# Mutations in a minibinder against 5-formyltetrahydrofolate cyclo-ligase

The binder covers a helix near the N-terminus of its target, together with a neighbouring loop from late in the chain. The helix is largely hydrophobic at one end and charged at the other. The target is 5-formyltetrahydrofolate cyclo-ligase from Nitrospinae bacterium CG11_big_fil_rev_8_21_14_0_20_56_8, possibly just one domain of it.

Target sequence: MAVLIPPLFQLVKAAIREKILRLRKGLRFDQIRAWSAEISLNLFSLEEYLQSRNVLYFLSLEREVQTGEMIERALGMGQKVFVPIVDREAGELKITGLPGLDIEFDAGPYGIREPARSFWDLVSPEVLDCIVAPGLAFDLRGGRIGYGAGYFDDLFLKVNPKAHRLAVAFDFQVLDSVPQTERDVNVEVIVTDKRVLRCKC

Starting binder, 87 residues: MKEDYDDTEIFDLLVAALELYEAYTAKIAERAEQSGTFGGPLPEPGQELYIAMEALLISFLRNDGRYDEEQAEKLKELAEKVRKELQ

Predicted complex (target, then binder):
Amino acid sequence: MAVLIPPLFQLVKAAIREKILRLRKGLRFDQIRAWSAEISLNLFSLEEYLQSRNVLYFLSLEREVQTGEMIERALGMGQKVFVPIVDREAGELKITGLPGLDIEFDAGPYGIREPARSFWDLVSPEVLDCIVAPGLAFDLRGGRIGYGAGYFDDLFLKVNPKAHRLAVAFDFQVLDSVPQTERDVNVEVIVTDKRVLRCKC
Amino acid sequence: MKEDYDDTEIFDLLVAALELYEAYTAKIAERAEQSGTFGGPLPEPGQELYIAMEALLISFLRNDGRYDEEQAEKLKELAEKVRKELQ
């Protein structure tokens, strides 16, 4: 009987994901809210963000950086907001316009909300000029570990090359280094509750 | 626990060790290709480094992120041995 052992690379990623998920599970909701507010202030201080018109956000899980107030502010400023829809069969993200948060949402994969199909306004990723990406862990060079499906890495390859690749994270999610392959695409700026990290790409 | 390692330093050690392991295996593969030799287990200290990383990672994953400080120190020593071999 042969036993398949995951490569060390995948074991290191799994260990990092497990630790970060456990740390997030220990946060109180008032901490998450307060830190998300700090991240929002830092994000809306960025010139490259403020000049963007077509911005993709993620819809936050319970213990992620909360993007709801950021989305409301973006819409109030006249930015067009887009959110991802997971297409499991194609193994990719579809991108839909989001007119506001007061619409019907369905439960998507991984517990992420998705606009109900009646609200879909699908667009090419090429229309995006800014992406506010999620992740579990980041490093100082813009490396990112996501939830394991590679959807945002694939999205980054499809967007306009001049689109800004930003990420929001709690500061504890930033490590000195994370494992990467050539398939992984770095983000340019990591915005945390404590700092703005401008990464060399 | 915090004296030598905090919550993020163990990941830095693991990532550094992984990078050394990958560099070591690439160097060994290059030598095997140039000499016409082929196959076989990874020479020491590379094999010890793999085992130490795997043991620490499995312990970490099974024990809710807790790990044995002696395992971490052993990994650090083996990583240093491999680093010297790559020079």
């Amino acid at each position: 009987m042969a036993v398949l052992i995951p490569p060390l690379f995948q074991l290191v990623k799994a260990a990092i994901r497990e630790k970060i998920l456990r740390l997030r599970k220990g946060l109180r909701f008032d901490q998450i809210r307060a830190w998300s507010a700090e991240i929002s202030l830092n994000l809306f201080s960025l010139e490259e963000y403020l000049q963007s018109r077509n911005v993709l956000y993620f819809l936050s899980l319970e213990r992620e950086v909360q993007t709801g107030e950021m989305i409301e502010r973006a819409l109030g400023m006249g930015q067009k907001v887009f959110v991802p829809i997971v297409d499991r069969e194609a193994g990719e993200l579809k991108i839909t316009g989001l007119p506001g948060l007061d619409i019907e949402f369905d439960a998507g994969p991984y517990g992420i909300r998705e606009p109900a199909r009646s609200f879909w306004d699908l667009v090419s990723p090429e229309v995006l000029d800014c992406i506010v990406a999620p992740g579990l862990a980041f490093d100082l060079r813009g490396g990112r570990i996501g939830y394991g499906a590679g959807y945002f890495d694939d999205l980054f390859l499809k967007v306009n090359p001049k689109a800004h690749r930003l990420a929001v994270a709690f500061d504890f999610q930033v490590l000195d280094s994370v494992p990467q392959t050539e398939r992984d695409v770095n983000v340019e700026v990591i915005v945390t509750d404590k700092r703005v990290l401008r990464c060399k790409c | 626990m915090k004296e030598d390692y905090d919550d993020t330093e163990i990941f830095d050690l693991l990532v550094a060790a992984l990078e050394l392991y990958e560099a070591y295996t690439a160097k060994i593969a290059e030598r095997a290709e140039q000499s016409g030799t082929f196959g076989g287990p990874l020479p020491e200290p590379g094999q010890e480094l793999y085992i130490a990383m795997e043991a620490l990672l499995i312990s970490f994953l099974r024990n809710d992120g807790r790990y044995d400080e002696e395992q971490a120190e052993k990994l650090k020593e083996l990583a240093e041995k491999v680093r010297k071999e790559l020079q």

All structures and outcomes here are computational predictions, untested by experiment. Every mutation is in the binder, and each mutant is compared with the parent, meaning the best design so far.

## p.Glu54Val and p.Leu61Glu

Both sites lie in binder helix 2, where Glu54 grazes target Ile5 and Leu8, and Leu61 covers target Ala14 and Ala15. The mutant underperforms in silico and is dropped. Its placement is too uncertain to assign contacts. A carboxylate may suit the alanine patch poorly, although neither mutation is tested alone.

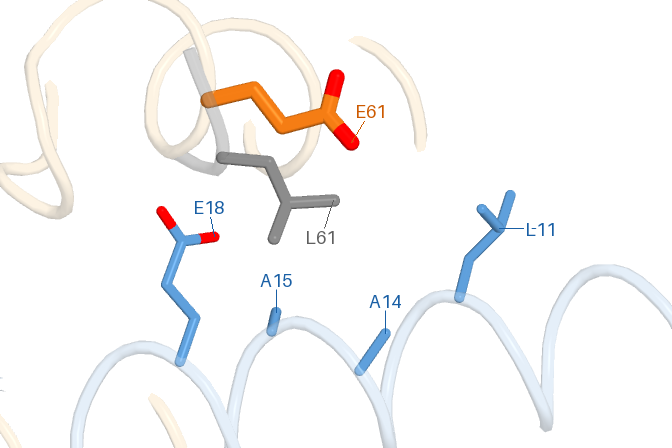
The p.Leu61Glu site beside target Leu11, Ala14, Ala15 and Glu18, with the old side chain gray, the new one orange and target residues blue. The close-ups each come from a single predicted structure, whose polar contacts are dashed; only those that persist from model to model count as bonds in the text.

## p.Tyr50His

Tyr50, in helix 2, rests against target Leu8. Histidine here outperforms the parent in silico and is carried forward. The smaller, more polar ring meets the same leucine, so the contacts do not explain the gain.

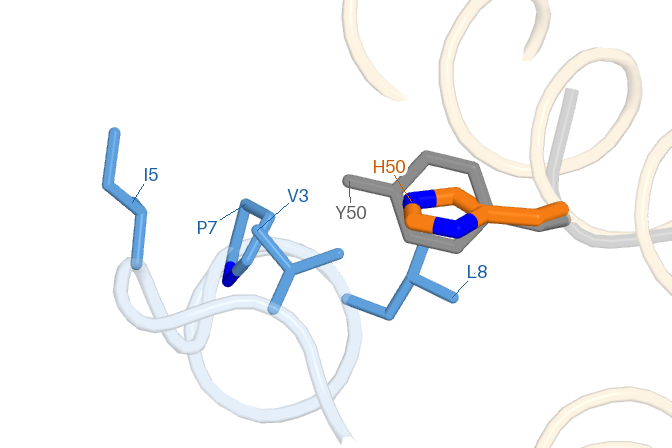
p.Tyr50His near target Val3, Ile5, Pro7 and Leu8.

## p.Leu18Phe and p.Phe60Tyr

Leu18, in helix 1, sits among target Leu8, Phe9, Val12 and Pro179, while Phe60, in helix 2, contacts target Ala15. Together the mutations outperform the parent in silico, and both are kept.

Phe18 retains the leucine's partners and may fill this hydrophobic site more fully. Tyr60 keeps Ala15 and adds a hydrogen bond to target Arg22. Elsewhere, binder Asp7 gains a salt bridge to Arg22, and binder Asp12 is no longer close to the like-charged target Asp176. The credit cannot be divided between the mutations.

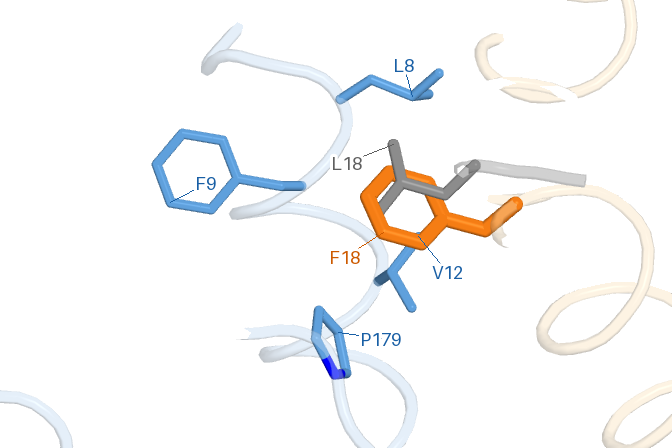
p.Leu18Phe among target Leu8, Phe9, Val12 and Pro179.

## p.Phe11Ile

In helix 1, Phe11 touches target Ile16, Lys19 and Leu175. The isoleucine mutant outperforms in silico and becomes the parent. Ile11 contacts target Ala15 and Lys19, and binder Tyr60 now reaches target Glu18. A compact hydrophobe may let the binder settle more comfortably along the target helix.

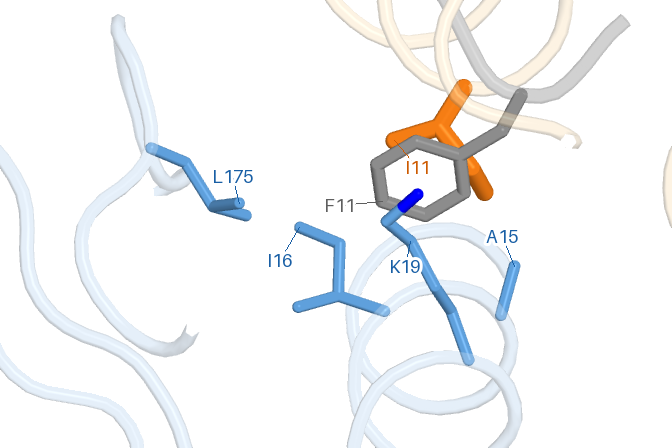
p.Phe11Ile with target Ala15, Ile16, Lys19 and Leu175.

## p.Tyr5Asp and p.Glu54Ala

Tyr5, in the binder's N-terminal loop, leans on target Arg22, and Glu54 contacts target Ile5. In silico this pair underperforms, so the parent stays. Asp5 finds no lasting partner, and Ala54 only brushes target Leu8. Both shorter side chains give up contact, and either could account for the decline.

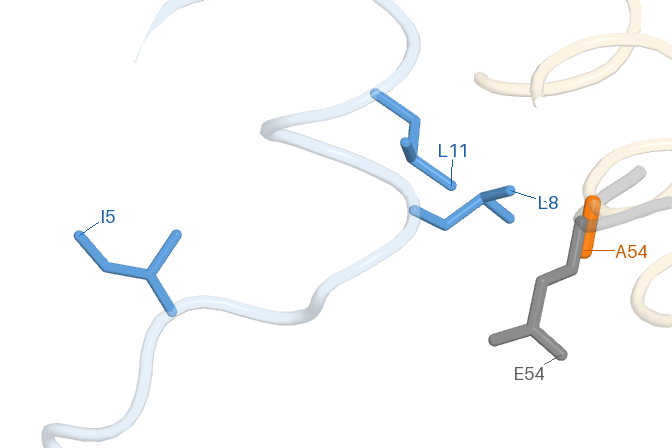
p.Glu54Ala beside target Ile5, Leu8 and Leu11.

## p.Met1His

The terminal Met1 contacts target Arg28. Replacing it makes little difference in silico, and the mutation is not kept. His1 has no stable target contact. Binder Asp7 trades its salt bridge with target Arg22 for a backbone hydrogen bond to target Lys19, and binder Thr8 loses its hydrogen bond to that lysine. The methionine contact appears dispensable.

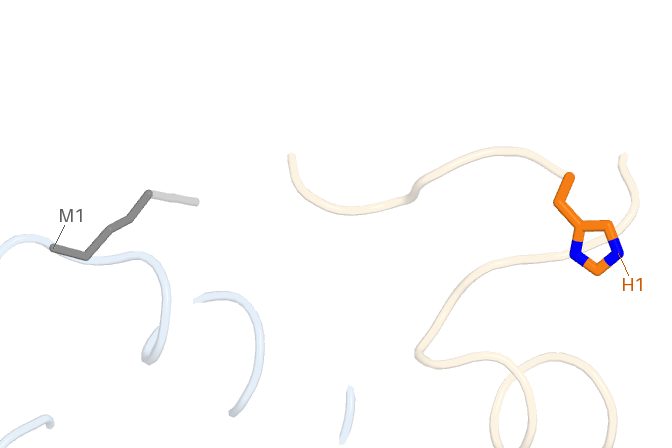
p.Met1His, with the old binder superposed on the new pose and no target residue near enough to draw.

## p.Met53Leu and p.Ile58Arg

In helix 2, Met53 touches target Leu8 and Ile58 touches target Ile5. The double mutant outperforms in silico and takes over as parent.

Leu53 stays on Leu8, Arg58 lies against target Leu11, and binder Ile11 gains target Ile16. Binder Glu54 leaves Ile5, and binder Thr8 loses its hydrogen bond to target Lys19. Leucine may offer a less flexible packing surface, while arginine's aliphatic stem can cover a hydrophobe with its charge exposed. Neither contribution is isolated.

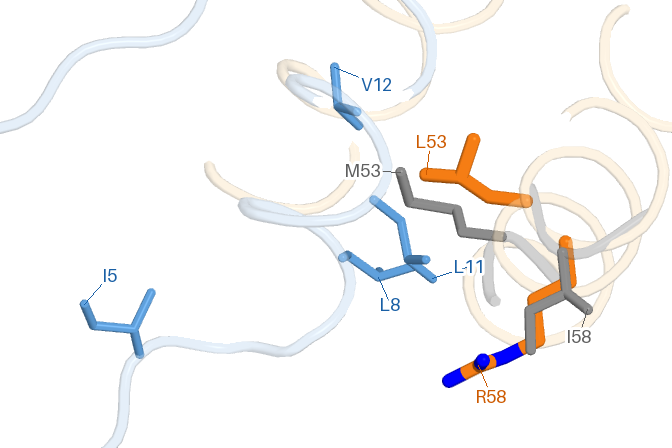
p.Met53Leu and p.Ile58Arg with target Ile5, Leu8, Leu11 and Val12.

## p.Tyr60Ile

Tyr60 spans target Ala15 and Glu18. With isoleucine, the design underperforms in silico, and tyrosine is retained. Ile60 reaches only Ala15. Contacts also shift along helix 1, where binder Ile11 leaves Ala15 for target Ile20 and Leu175. A broad aromatic ring probably covers this stretch better than a short, branched side chain.

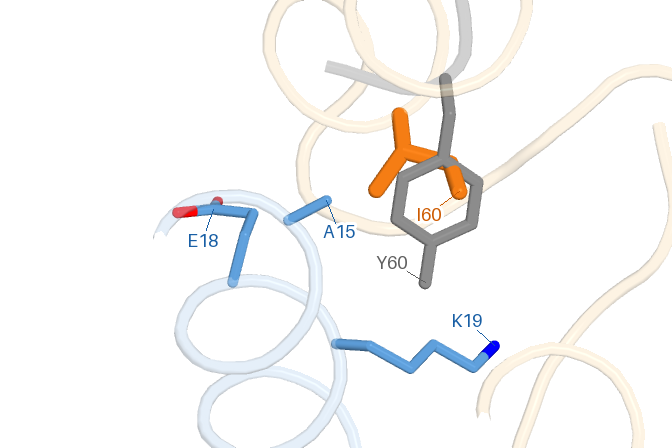
p.Tyr60Ile facing target Ala15, Glu18 and Lys19.

## p.Val15His

Val15, in helix 1, sits between target Ile16 and Ser177. This mutant underperforms in silico by a wide margin and is discarded. His15 hydrogen-bonds to the backbone of target Ser177 and touches target Pro179, but loses Ile16. The new bond apparently cannot offset placing a larger, polar ring where helix and loop meet.

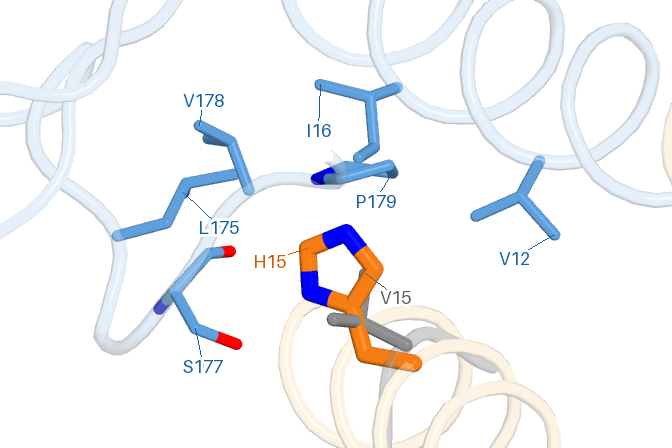
p.Val15His among target Val12, Ile16, Leu175, Ser177, Val178 and Pro179.

## p.Asp6Met

Asp6, in the N-terminal loop, makes glancing contact with target Leu23. The mutant is level with the parent in silico and is set aside. Met6 reaches target Phe172, but an extra hydrophobic contact from a presumably mobile loop seems to add little.

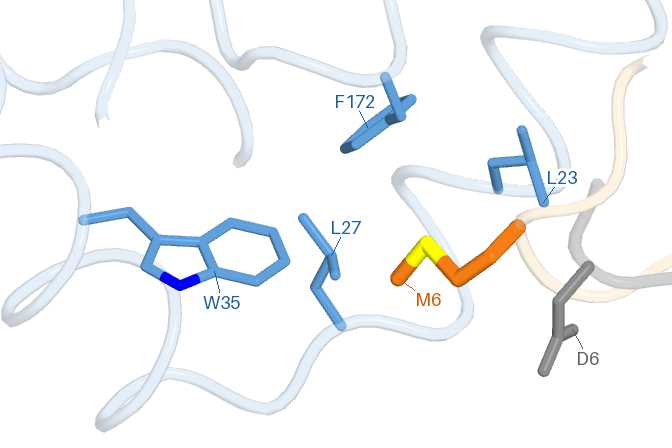
p.Asp6Met near target Leu23, Leu27, Trp35 and Phe172.

## p.Tyr21Phe and p.Thr25Asp

Further along helix 1, Tyr21 contacts target Leu8, whereas Thr25 has no consistent partner. Performance in silico is essentially unchanged, and neither mutation is adopted. Phe21 keeps Leu8 and Asp25 stays off the target, suggesting that this contact uses the ring and not the hydroxyl.

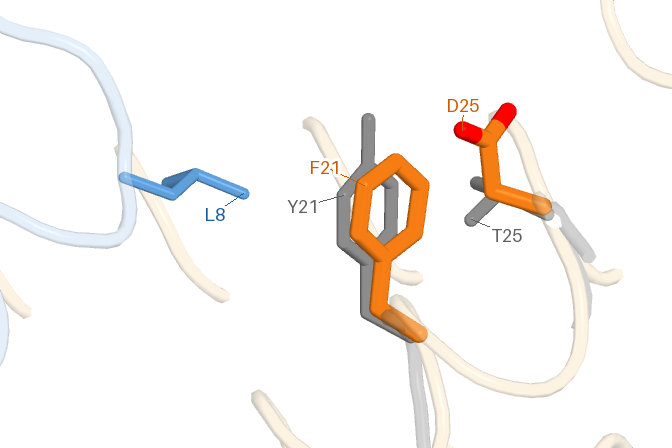
p.Tyr21Phe and p.Thr25Asp with target Leu8.

## p.Thr25Asp

Here Thr25, which lies outside the interface, is mutated alone. The result matches the parent in silico and is not carried forward. Asp25 again makes no persistent contact, which supports reading p.Tyr21Phe as neutral too.

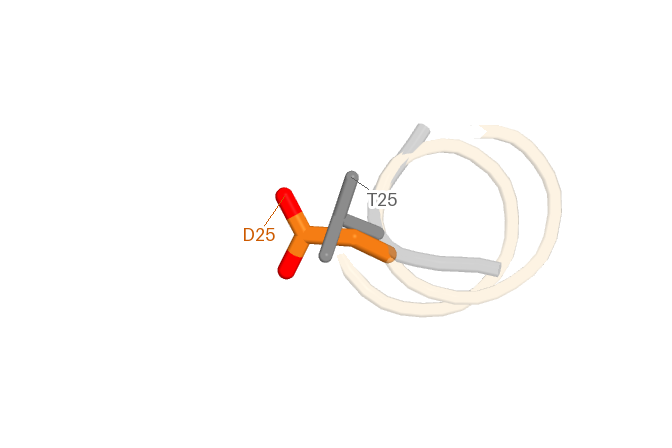
p.Thr25Asp, with no target residue within drawing distance.

## p.Leu57Val

Leu57, in helix 2, nestles against target Leu8, Leu11 and Val12. Valine performs comparably in silico, so leucine remains. Val57 keeps only Leu11, while binder Thr8 regains its hydrogen bond to target Lys19. The site evidently tolerates a smaller hydrophobe.

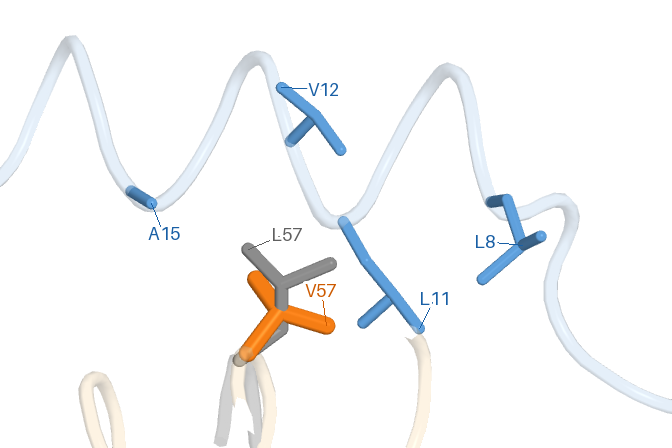
p.Leu57Val against target Leu8, Leu11, Val12 and Ala15.

## p.Glu54Pro and p.Leu57Met

In the parent, Glu54 touches target Leu8, and Leu57 touches target Leu8, Leu11 and Val12. The combination severely underperforms in silico and is rejected. Pro54 still meets Leu8, and Met57 keeps Leu11 and Val12. Valine at 57 also gives up Leu8 without penalty, so that loss is an unlikely cause. Proline, which disrupts helical hydrogen bonding, is the stronger suspect, though it is not tested alone.

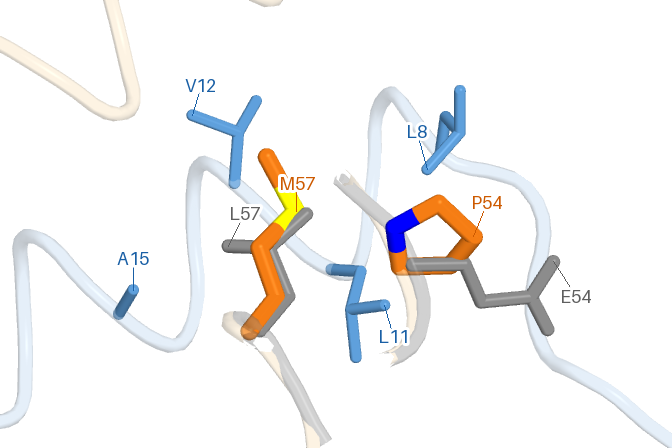
p.Glu54Pro and p.Leu57Met beside target Leu8, Leu11, Val12 and Ala15.

## p.Asp7Glu and p.Leu57Val

Loop residue Asp7 makes a backbone hydrogen bond with target Lys19, and Leu57 covers target Leu8, Leu11 and Val12. The mutant neither outperforms nor underperforms appreciably in silico, and the parent stands. The longer Glu7 lies along Lys19 and forms a salt bridge with target Arg22, while Val57 again holds only Leu11. Since valine alone is neutral, this probably exposed salt bridge appears to bring no net benefit.

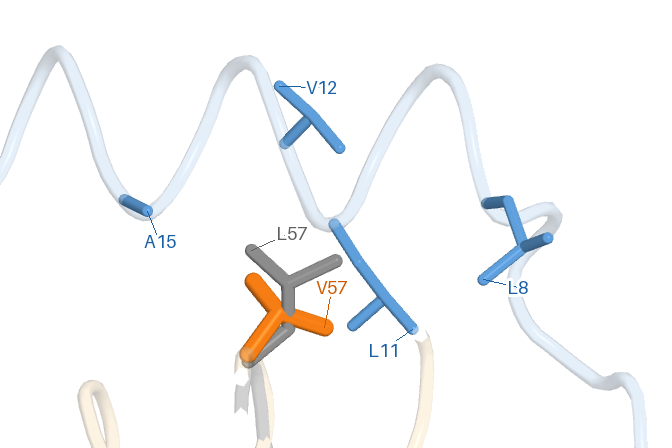
p.Leu57Val in this double mutant, with target Leu8, Leu11, Val12 and Ala15.

## The best design and what the target favors

The best design carries p.Phe11Ile, p.Leu18Phe, p.Tyr50His, p.Met53Leu, p.Ile58Arg and p.Phe60Tyr. It far outperforms the starting binder in silico, and its interface is predicted with confidence.

Final binder: MKEDYDDTEIIDLLVAAFELYEAYTAKIAERAEQSGTFGGPLPEPGQELHIALEALLRSYLRNDGRYDEEQAEKLKELAEKVRKELQ

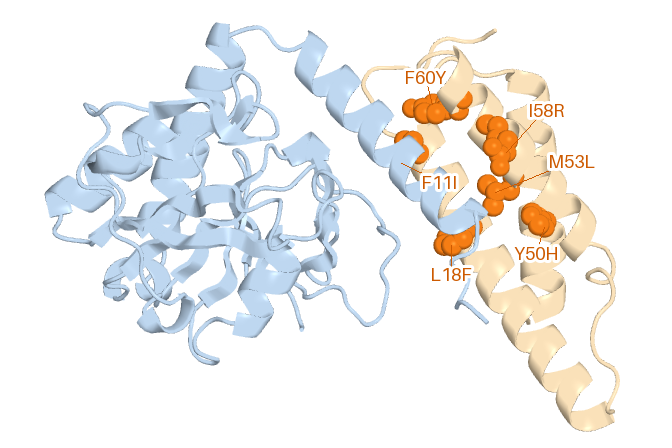
The final complex, with the target pale blue, the binder pale orange and side chains that differ from the start as orange spheres.

The predictions favor mainly hydrophobic coverage of the target helix from Leu8 to Lys19. In binder helix 1, they favor compact hydrophobes at 11 and 15, near target Ile16. Phe18 fits between target Leu8, Phe9, Val12 and Pro179, and either tyrosine or phenylalanine serves at 21.

In helix 2, histidine is preferred to tyrosine at 50, beside target Leu8, and leucine or valine suits 57. Aromatic Tyr60 and aliphatic Leu61 cover target Ala15. Leu53 and Arg58 are favored as a pair, as are Phe18 and Tyr60.

The predictions argue against histidine at 15 and isoleucine at 60. Less certainly, because these come from double mutants, they also argue against proline within helix 2, an acid at 61, and shortening residues 5 and 54 together. New contacts from positions 6 and 7 bring no predicted gain.